Designing a nanobody against the bacterial mannose-specific PTS system EIIAB component

Target sequence, possibly a single domain of the protein: MANIVLCRIDSRLIHGQVVTKWVGQSQANRIAVVSDELDADPFMKNIYLMAAPPNIKVDCYSNQSFAASWKENQLGDGNVLVLFPSLAAIQQAVQQGFDVTTIQVGGLGGGPNRKAVFQNITLDEKDVGILNDLKSRGIQVFFQTIPEDKPQSLDDILKKF

Starting nanobody, numbered sequentially rather than by an antibody scheme: EVQLVESGGGLVQPGGSLRLSCAASGFILRIFTASWVRQAPGKGLEWIGEILPLGKTNYNPSLKSLVTISRDNSKNTLYLQMNSLRAEDTATYYCTAILDLILGGGGPIDYWGQGTTVTVSS

Predicted starting complex, target first:
């Protein structure tokens, strides 16, 4: 059973400068990237695999193959930093049996009908609904972009929406 | 030689639309995060938004302009569609490309175009 050392939501997935800090902070030796778009793109998948130093293993999953891997053997082994590109993606994984206790929201980019709530993190009404669903499941959610920042609680962030 | 060349600027009336292009050469644009940034006369730089390698777009949440960013990988070209233009959209528009996928590497690669000027005026 893998040790999930960080479960991070970041619309940029691997944002090299930021993810390098979190790999160091969490002592991860494996990054699991969960994205249907990446998994379906052999060229970009190879770029992501080449981007990591030899001591860090990068694995790419579709939403479906991630759920299957969790169901089979809970991602196998290692100290795993799991990356999802959106709240919708992590919600799907949780609905399919991903057993996670804590989720970090690290980056959600802006757009139409989205409100900035913390640094570079924006939310819309659908995101708030997902966050409330995750909270109702007993999952702790906090907001933090880089390790040097003070983490912000979900309750405090929702007051800003 | 690495180049980003913006085009499509010019004079447009308020309420009009304009599409800016940014042709990339000497590198593969799709592996970069490509962005649009603008500078109004006498003002600082304002980030408009970006398109990530996998196609996700992110926009400045404070920006009131009606914009859409897209990329054509086969033409190695970034686009900015601007609609319902206002005088406040008058600026020089730059495209940028940043490669920041490397874990533990020697920092990001950051390319800039020379800019194209948009004037929104009656």
């Amino acid at each position: 059973m893998a040790n999930i050392v960080l479960c991070r939501i970041d619309s940029r997935l691997i944002h090299g400068q930021v993810v390098t800090k979190w790999v160091g902070q969490s002592q991860a030796n494996r990054i699991a990237v969960v994205s249907d778009e990446l998994d379906a793109d052999p060229f970009m998948k190879n770029i992501y695999l080449m981007a990591a130093p030899p001591n860090i293993k990068v694995d790419c999953y579709s939403n479906q193959s991630f759920a299957a891997s969790w169901k089979e053997n809970q991602l196998g082994d290692g100290n795993v930093l799991v990356l999802f590109p959106s709240l919708a993606a992590i919600q799907q994984a949780v609905q399919q049996g991903f057993d996670v206790t804590t989720i970090q929201v690290g980056g959600l980019g802006g757009g139409p009908n989205r409100k900035a709530v913390f640094q570079n993190i924006t939310l819309d009404e659908k995101d708030v609904g997902i966050l409330n669903d995750l909270k109702s499941r007993g999952i702790q959610v906090f907001f933090q972009t880089i390790p040097e920042d003070k983490p912000q609680s979900l309750d405090d962030i929702l007051k800003k929406f | 030689e690495v180049q980003l060349v913006e085009s499509g600027g010019g004079l447009v009336q308020p309420g009009g639309s304009l599409r800016l292009s940014c042709a990339a050469s000497g590198f593969i644009l799709r592996i970069f995060t490509a962005s649009w940034v603008r500078q109004a006369p006498g003002k600082g730089l304002e980030w408009i938004g970006e398109i990530l390698p996998l196609g996700k777009t992110n926009y400045n949440p404070s920006l009131k302009s009606l914009v859409t960013i897209s990329r054509d990988n086969s033409k190695n070209t970034l686009y900015l569609q601007m609609n319902s233009l206002r005088a406040e959209d008058t600026a020089t528009y730059y495209c940028t490309a940043i490669l920041d996928l490397i874990l533990g590497g020697g920092g990001p690669i950051d390319y800039w175009g020379q800019g194209t000027t948009v004037t929104v005026s009656s």

All structures and binding changes described here are computed predictions, unconfirmed by measurement.

Trial 1. The starting design, our first baseline, receives T33E, E50D, L101I and L103I. Binder T33 has no stable contact, E50 forms a salt bridge with target R12, and L101 rests on target Y48. Binder L103 lies against target I14, V19 and A52, with a backbone hydrogen bond to A51. With these mutations, the binder is predicted to bind more tightly, and it becomes the baseline. Both E33 and D50 now pair with target R12, while I101 adds target I47 and A51, and I103 adds target P53. Extra charge pairing and broader hydrophobic contact may both help, but their effects cannot be separated.

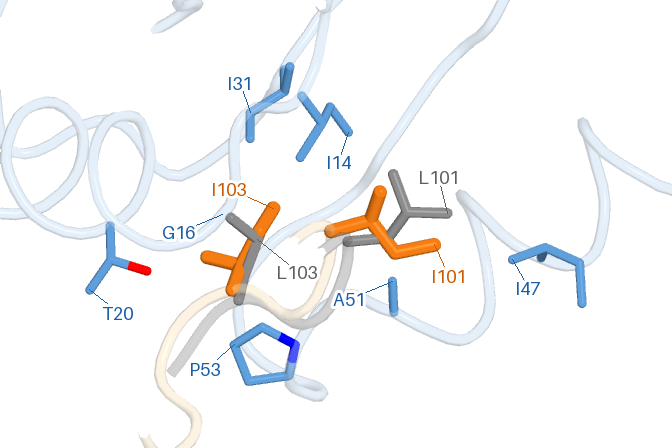
L103I and L101I are shown near target I14, I47, A51 and P53, with old side chains gray, new ones orange and target residues blue. These views use one predicted model apiece and draw its polar contacts as dashes; only those that persist from model to model count as bonds in the text.

Trial 2. The mutations are R30Y, D100E, I102F and I103P. In CDR1, R30 forms a salt bridge with target D41 and leans on F43. In CDR3, D100 hydrogen-bonds to target H15, G16 and Q17, I102 touches target A51, and I103 bonds to that alanine's backbone. The prediction places this variant far below the baseline. No reliable pose emerges, so the new contacts are unknown. One plausible cause is that proline lacks the amide hydrogen that backbone pairing may require.

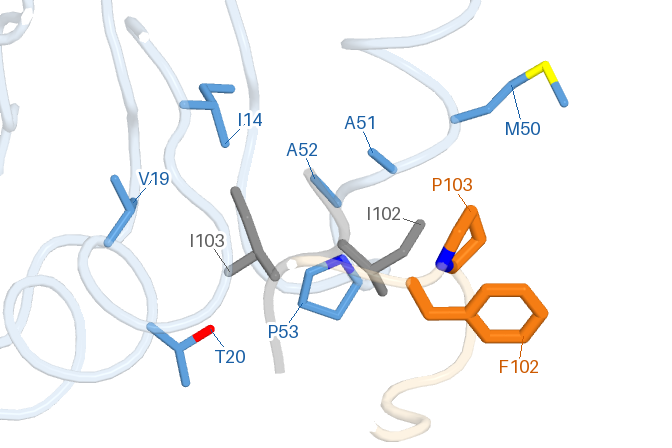
I103P and I102F are laid onto the earlier design's pose, near target I14, V19, A51 and A52.

Trial 3. Next come K56T, I101V, I103T and P108S. Binder K56 touches target S11, P108 touches target Q17, and the two isoleucines cover the hydrophobic surface around target A51. Once these mutations are made, the binder is expected to grip more loosely than the baseline. V101 and T103 only graze the target, and T56 and S108 make no lasting contact. Binder D100 gains a salt bridge to target R12 but loses Q17. Smaller or more polar side chains probably leave the hydrophobic surface poorly covered.

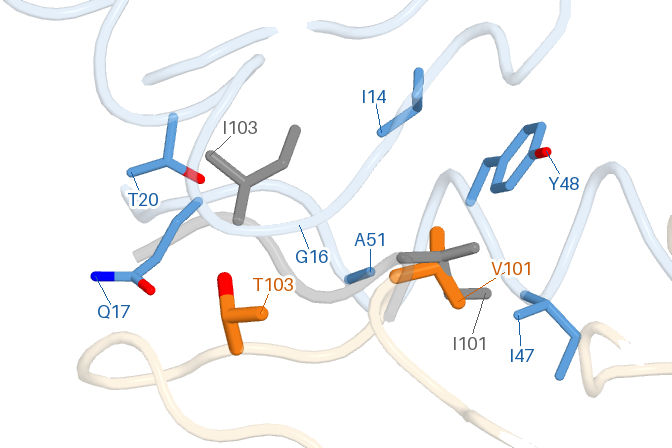
I103T and I101V appear near target I14, T20, Y48 and A51, with the old binder laid onto the new pose.

Trial 4. Consider I102G and G104T, where I102 rests on target A51 and the G104 backbone hydrogen-bonds to target T20. This variant is modelled to bind worse. G102 merely brushes target G16, V19 and T20, T104 has no stable partner, and binder D100 loses its hydrogen bonds to target H15 and Q17. Glycine allows unusual backbone angles, so relocating it may reshape the loop.

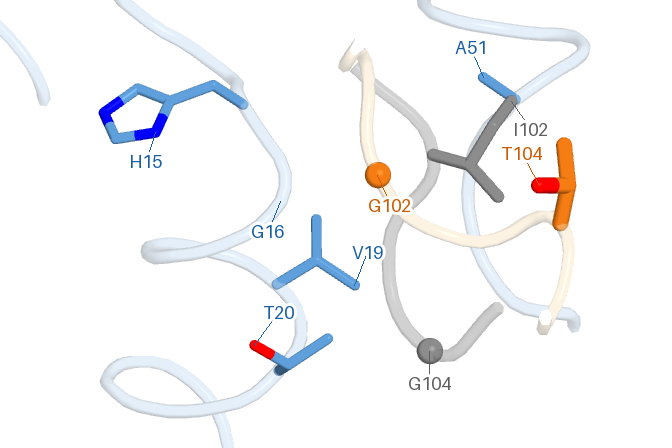
I102G and G104T are shown with target H15, G16, V19, T20 and A51.

Trial 5. The mutations are N58H in CDR2 and I102F in CDR3, where the old residues touch target G109 and A51, respectively. With this pair, predicted binding is tighter, and the variant becomes the baseline. H58 keeps target G109 and adds a hydrogen bond to target S11, which binder K56 no longer touches. F102 still rests on A51. The new hydrogen bond is a likely contributor, although neither mutation is tested alone. Phenylalanine at 102, also present in trial 2, is evidently tolerated here.

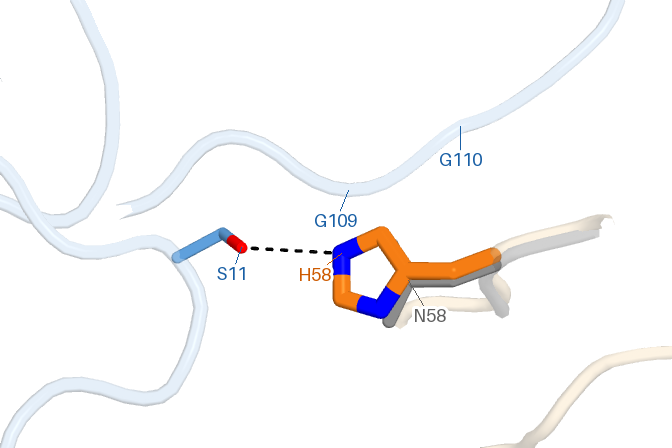
N58H is shown beside target S11, G109 and G110.

Trial 6. This trial combines E33D, F102I, I103L and G106D. Binder E33 pairs with target R12, F102 touches target A51, I103 meets target I14, A52 and P53, and G106 has no regular contact. Computed binding falls below the baseline. D33 keeps the salt bridge, I102 keeps A51, and D106 finds no partner, while L103 exchanges target P53 for V19. That exchange or the loss of the aromatic ring may matter, but such similar contacts explain little.

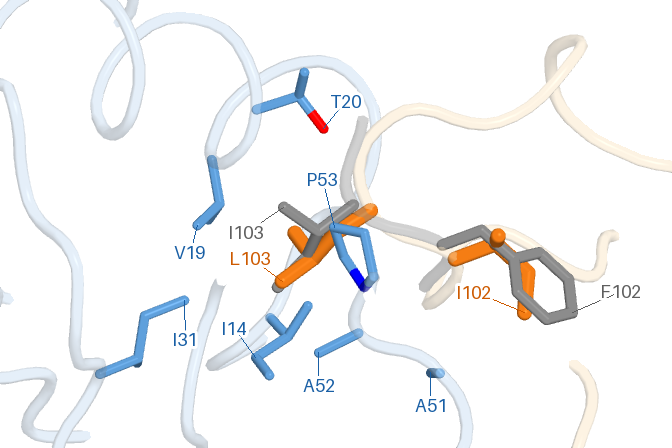
I103L and F102I are shown among target I14, V19, A51, A52 and P53.

Trial 7. Now take F32Y, D50E, H58N and I103L. In the current baseline model, neither F32 nor D50 holds a steady contact, H58 bonds to target S11, and I103 reaches target P53. After these mutations, the expected grip is looser. E50 forms a salt bridge with target R12, but N58 lacks the S11 bond, and L103 trades target P53 for V19 and I31. Together with trials 1 and 6, this suggests that isoleucine's shape suits position 103 better than leucine's, even where leucine touches more residues.

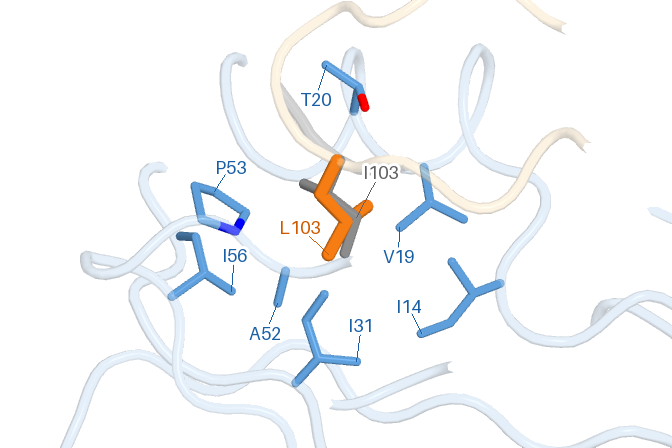
I103L is shown with target I14, V19, I31, A52 and P53.

Trial 8. The mutations are T57N, G106D, G107E and D110E. Binder T57 only skims target G110, and the other residues have no consistent contact. The variant is predicted to bind better and becomes the baseline. N57 still skims G110, D106 and E107 lightly touch target Q17, and binder E110 remains without a partner. The contacts do not explain the gain, although replacing glycines might restrain CDR3 in a useful shape.

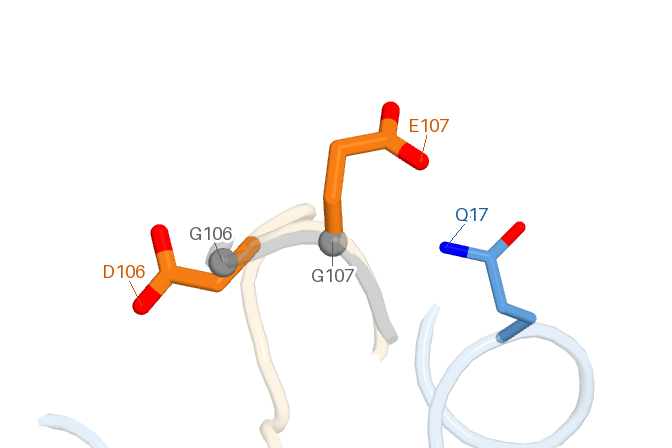
G106D and G107E are shown near target Q17.

Trial 9. Here the binder receives L54R, H58F, D100N and E107S. L54 lies against target E37, L38, D41 and M44, H58 bonds to target S11, D100 bonds to target H15 through Q17, and E107 brushes Q17. With these mutations, predicted binding is far weaker, and no dependable pose is found. Phenylalanine cannot reproduce histidine's hydrogen bond, and asparagine removes the charge at 100. Arginine may also fit poorly against target L38 and M44, despite the acids nearby. Any of these could contribute.

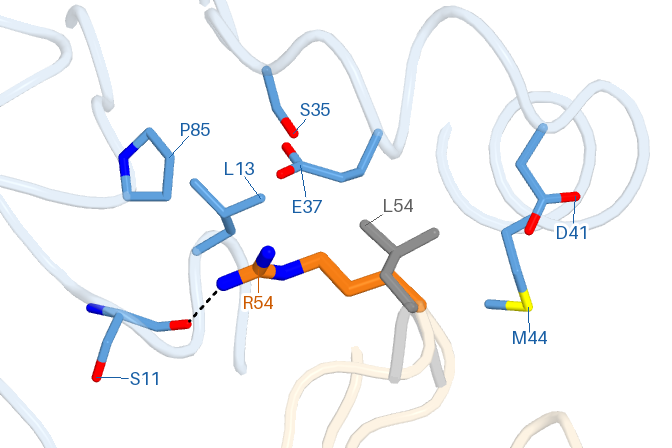
L54R is shown near target E37, D41 and M44.

Trial 10. The set is N57I, H58Y, F102Q and D106A. Binder N57 and D106 make only glancing contacts, while H58 bonds to target S11 and touches R12 and G109. F102 rests on target A51, with its backbone bonded to target T20. The calculation ranks the variant below the baseline. Y58 touches S11 without a hydrogen bond, Q102 keeps A51 but loses the T20 bond, and I57 and A106 stay peripheral. The missing hydrogen bonds offer the simplest explanation.

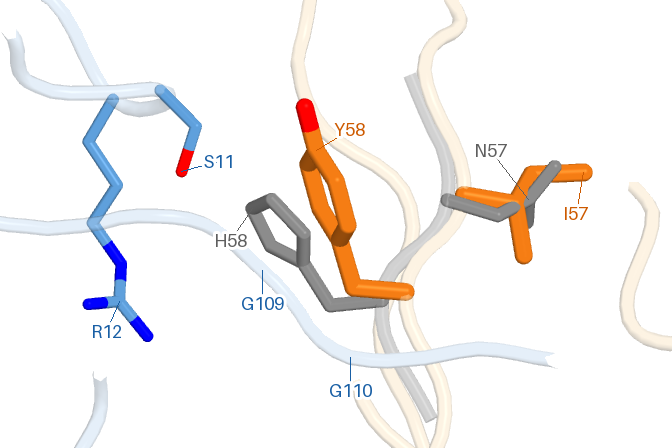
H58Y and N57I are shown with target S11, R12, G109 and G110.

Trial 11. R30G and D100T alter the binder's salt bridge partner for target D41 and its hydrogen-bonding partner for target H15 through Q17. Once both are made, the binder is expected to hold far more loosely. Its placement is too uncertain to assign contacts. Glycine cannot form the salt bridge, and threonine lacks aspartate's carboxylate, so separate polar anchors may be weakened together.

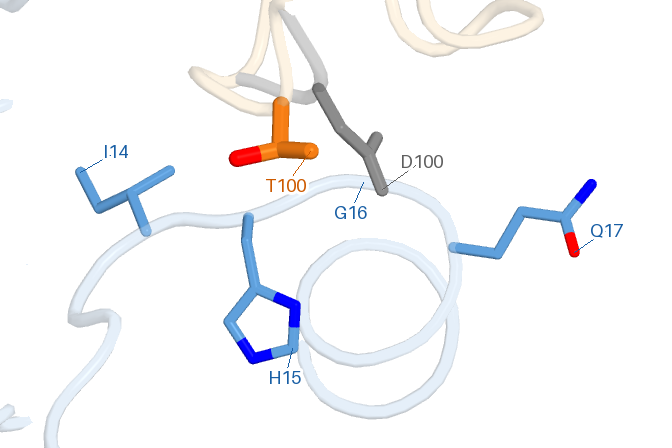
D100T is shown beside target I14, H15, G16 and Q17.

Trial 12. The mutations are I31N, D100Y, I101F and I103V. Binder I31 sits on target F43, M44 and I47, D100 bonds to target H15 through Q17, and I101 and I103 flank target A51. This variant is computed to bind far worse, with no trustworthy pose. Plausibly, asparagine is too polar for the hydrophobic helix face, or the aromatic rings are too bulky for the space CDR3 occupies.

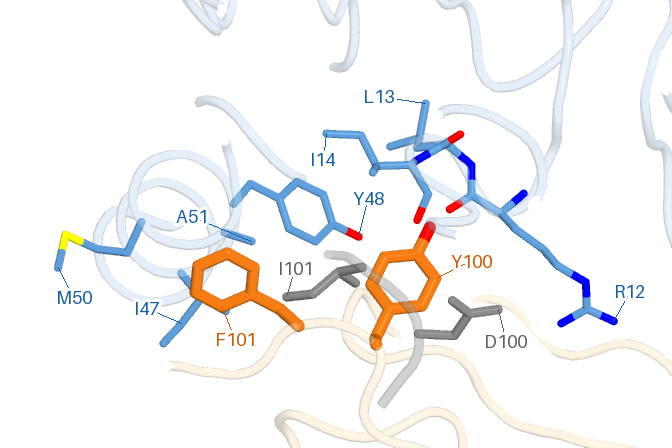
D100Y and I101F are laid onto the earlier design's pose, near target R12, I14, I47 and Y48.

Trial 13. D50I and D100P replace the binder acids that engage target R12 and target H15 through Q17, respectively. The prediction puts the variant far below the baseline. I50 scarcely reaches R12, and P100 only grazes target I14 and H15. Elsewhere, binder I103 loses target I14 and its backbone bond to A51, and binder I31 loses target M44, while binder S65 gains target P112. Removing the polar anchors seems to shift the wider interface.

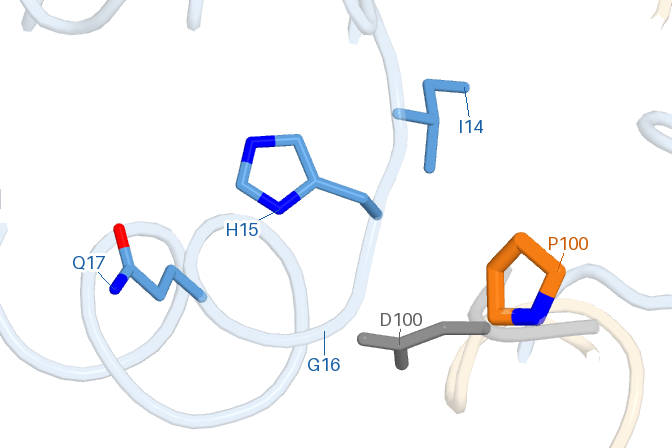
D100P is shown with target I14, H15, G16 and Q17.

Trial 14. I28D and R30I both lie in CDR1, where I28 lightly touches target F43, and R30 rests on F43 while pairing with target D41. After these mutations, the modelled grip is far looser. I30 keeps F43 but cannot form the salt bridge, D28 has no stable contact, and binder I101 loses target I47. Since D100 is unchanged, this points to R30 more clearly than trials 2 and 11 do, although the new acid at 28 may share responsibility.

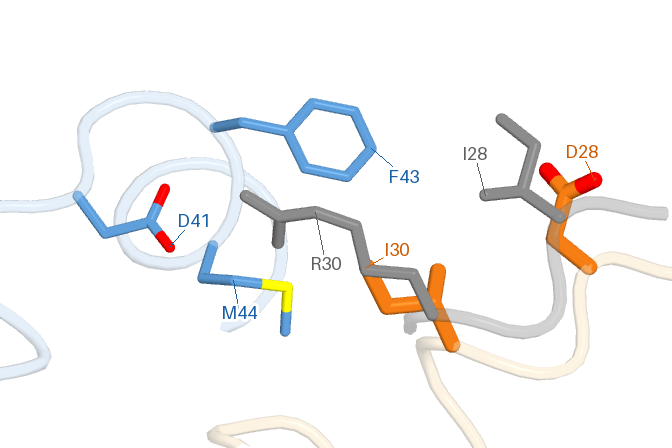
R30I and I28D are shown near target D41, F43 and M44.

Trial 15. The pair is H58L and D106L. Binder H58 bonds to target S11 and touches R12 and G109, while D106 skims target Q17. The variant is predicted to bind far worse. L58 keeps R12 and G109 but loses the hydrogen bond, and L106 remains marginal. Binder D100 and I101 also lose packing against target Q17 and I47, respectively. A need for the S11 bond fits the other substitutions at 58, though an effect of L106 on the loop cannot be excluded.

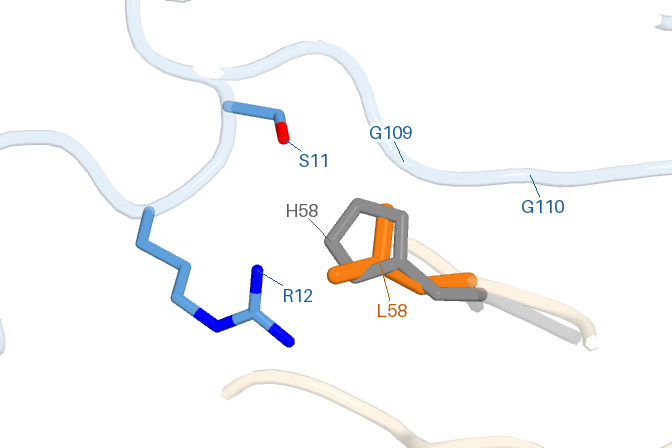
H58L is shown beside target S11, R12, G109 and G110.

The best design is the trial 8 variant, predicted to bind far better than the start. It carries T33E, E50D, L101I and L103I from trial 1, N58H and I102F from trial 5, and T57N, G106D, G107E and D110E from trial 8.

Final sequence: EVQLVESGGGLVQPGGSLRLSCAASGFILRIFEASWVRQAPGKGLEWIGDILPLGKNHYNPSLKSLVTISRDNSKNTLYLQMNSLRAEDTATYYCTAILDIFIGGDEPIEYWGQGTTVTVSS

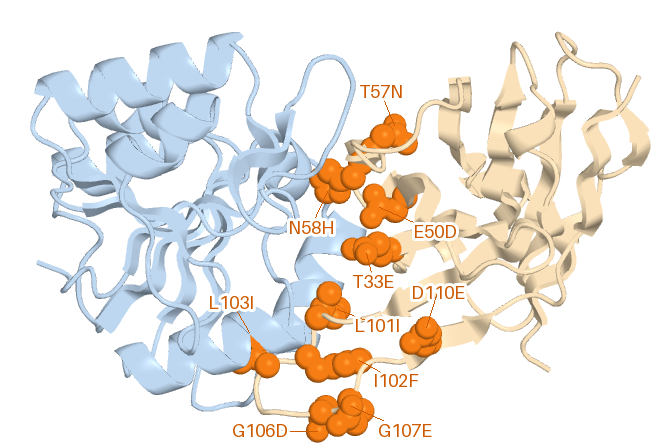
The whole final complex is shown with the target pale blue, the binder pale orange and the side chains that differ from the start as orange spheres.

What does this target want from a binder? Every trial changes several residues, so preferences at single positions remain inferences. The predictions favor matched polar anchors: arginine at binder position 30 for target D41, acids at 33 and 50 for target R12, histidine at 58 for target S11, and aspartate at 100 for target H15 through Q17.

They also favor hydrophobic cover. Binder I31, P53 and L54 lie around target M44, while I101, F102 and I103 gather around target A51, with I103 reaching target I14 and P53. Backbone hydrogen bonds join binder Y59 to target G110, binder I103 to target A51, and binder F102 and G104 to target T20. Acids at binder positions 106 and 107 accompany a predicted gain, though their role is unclear.

The predictions argue against replacing binder D100 or R30, since every variant that does so fares far worse. They also disfavor losing the hydrogen bond at 58, putting small or polar residues at the hydrophobic positions, and introducing proline where the CDR3 backbone bonds to the target.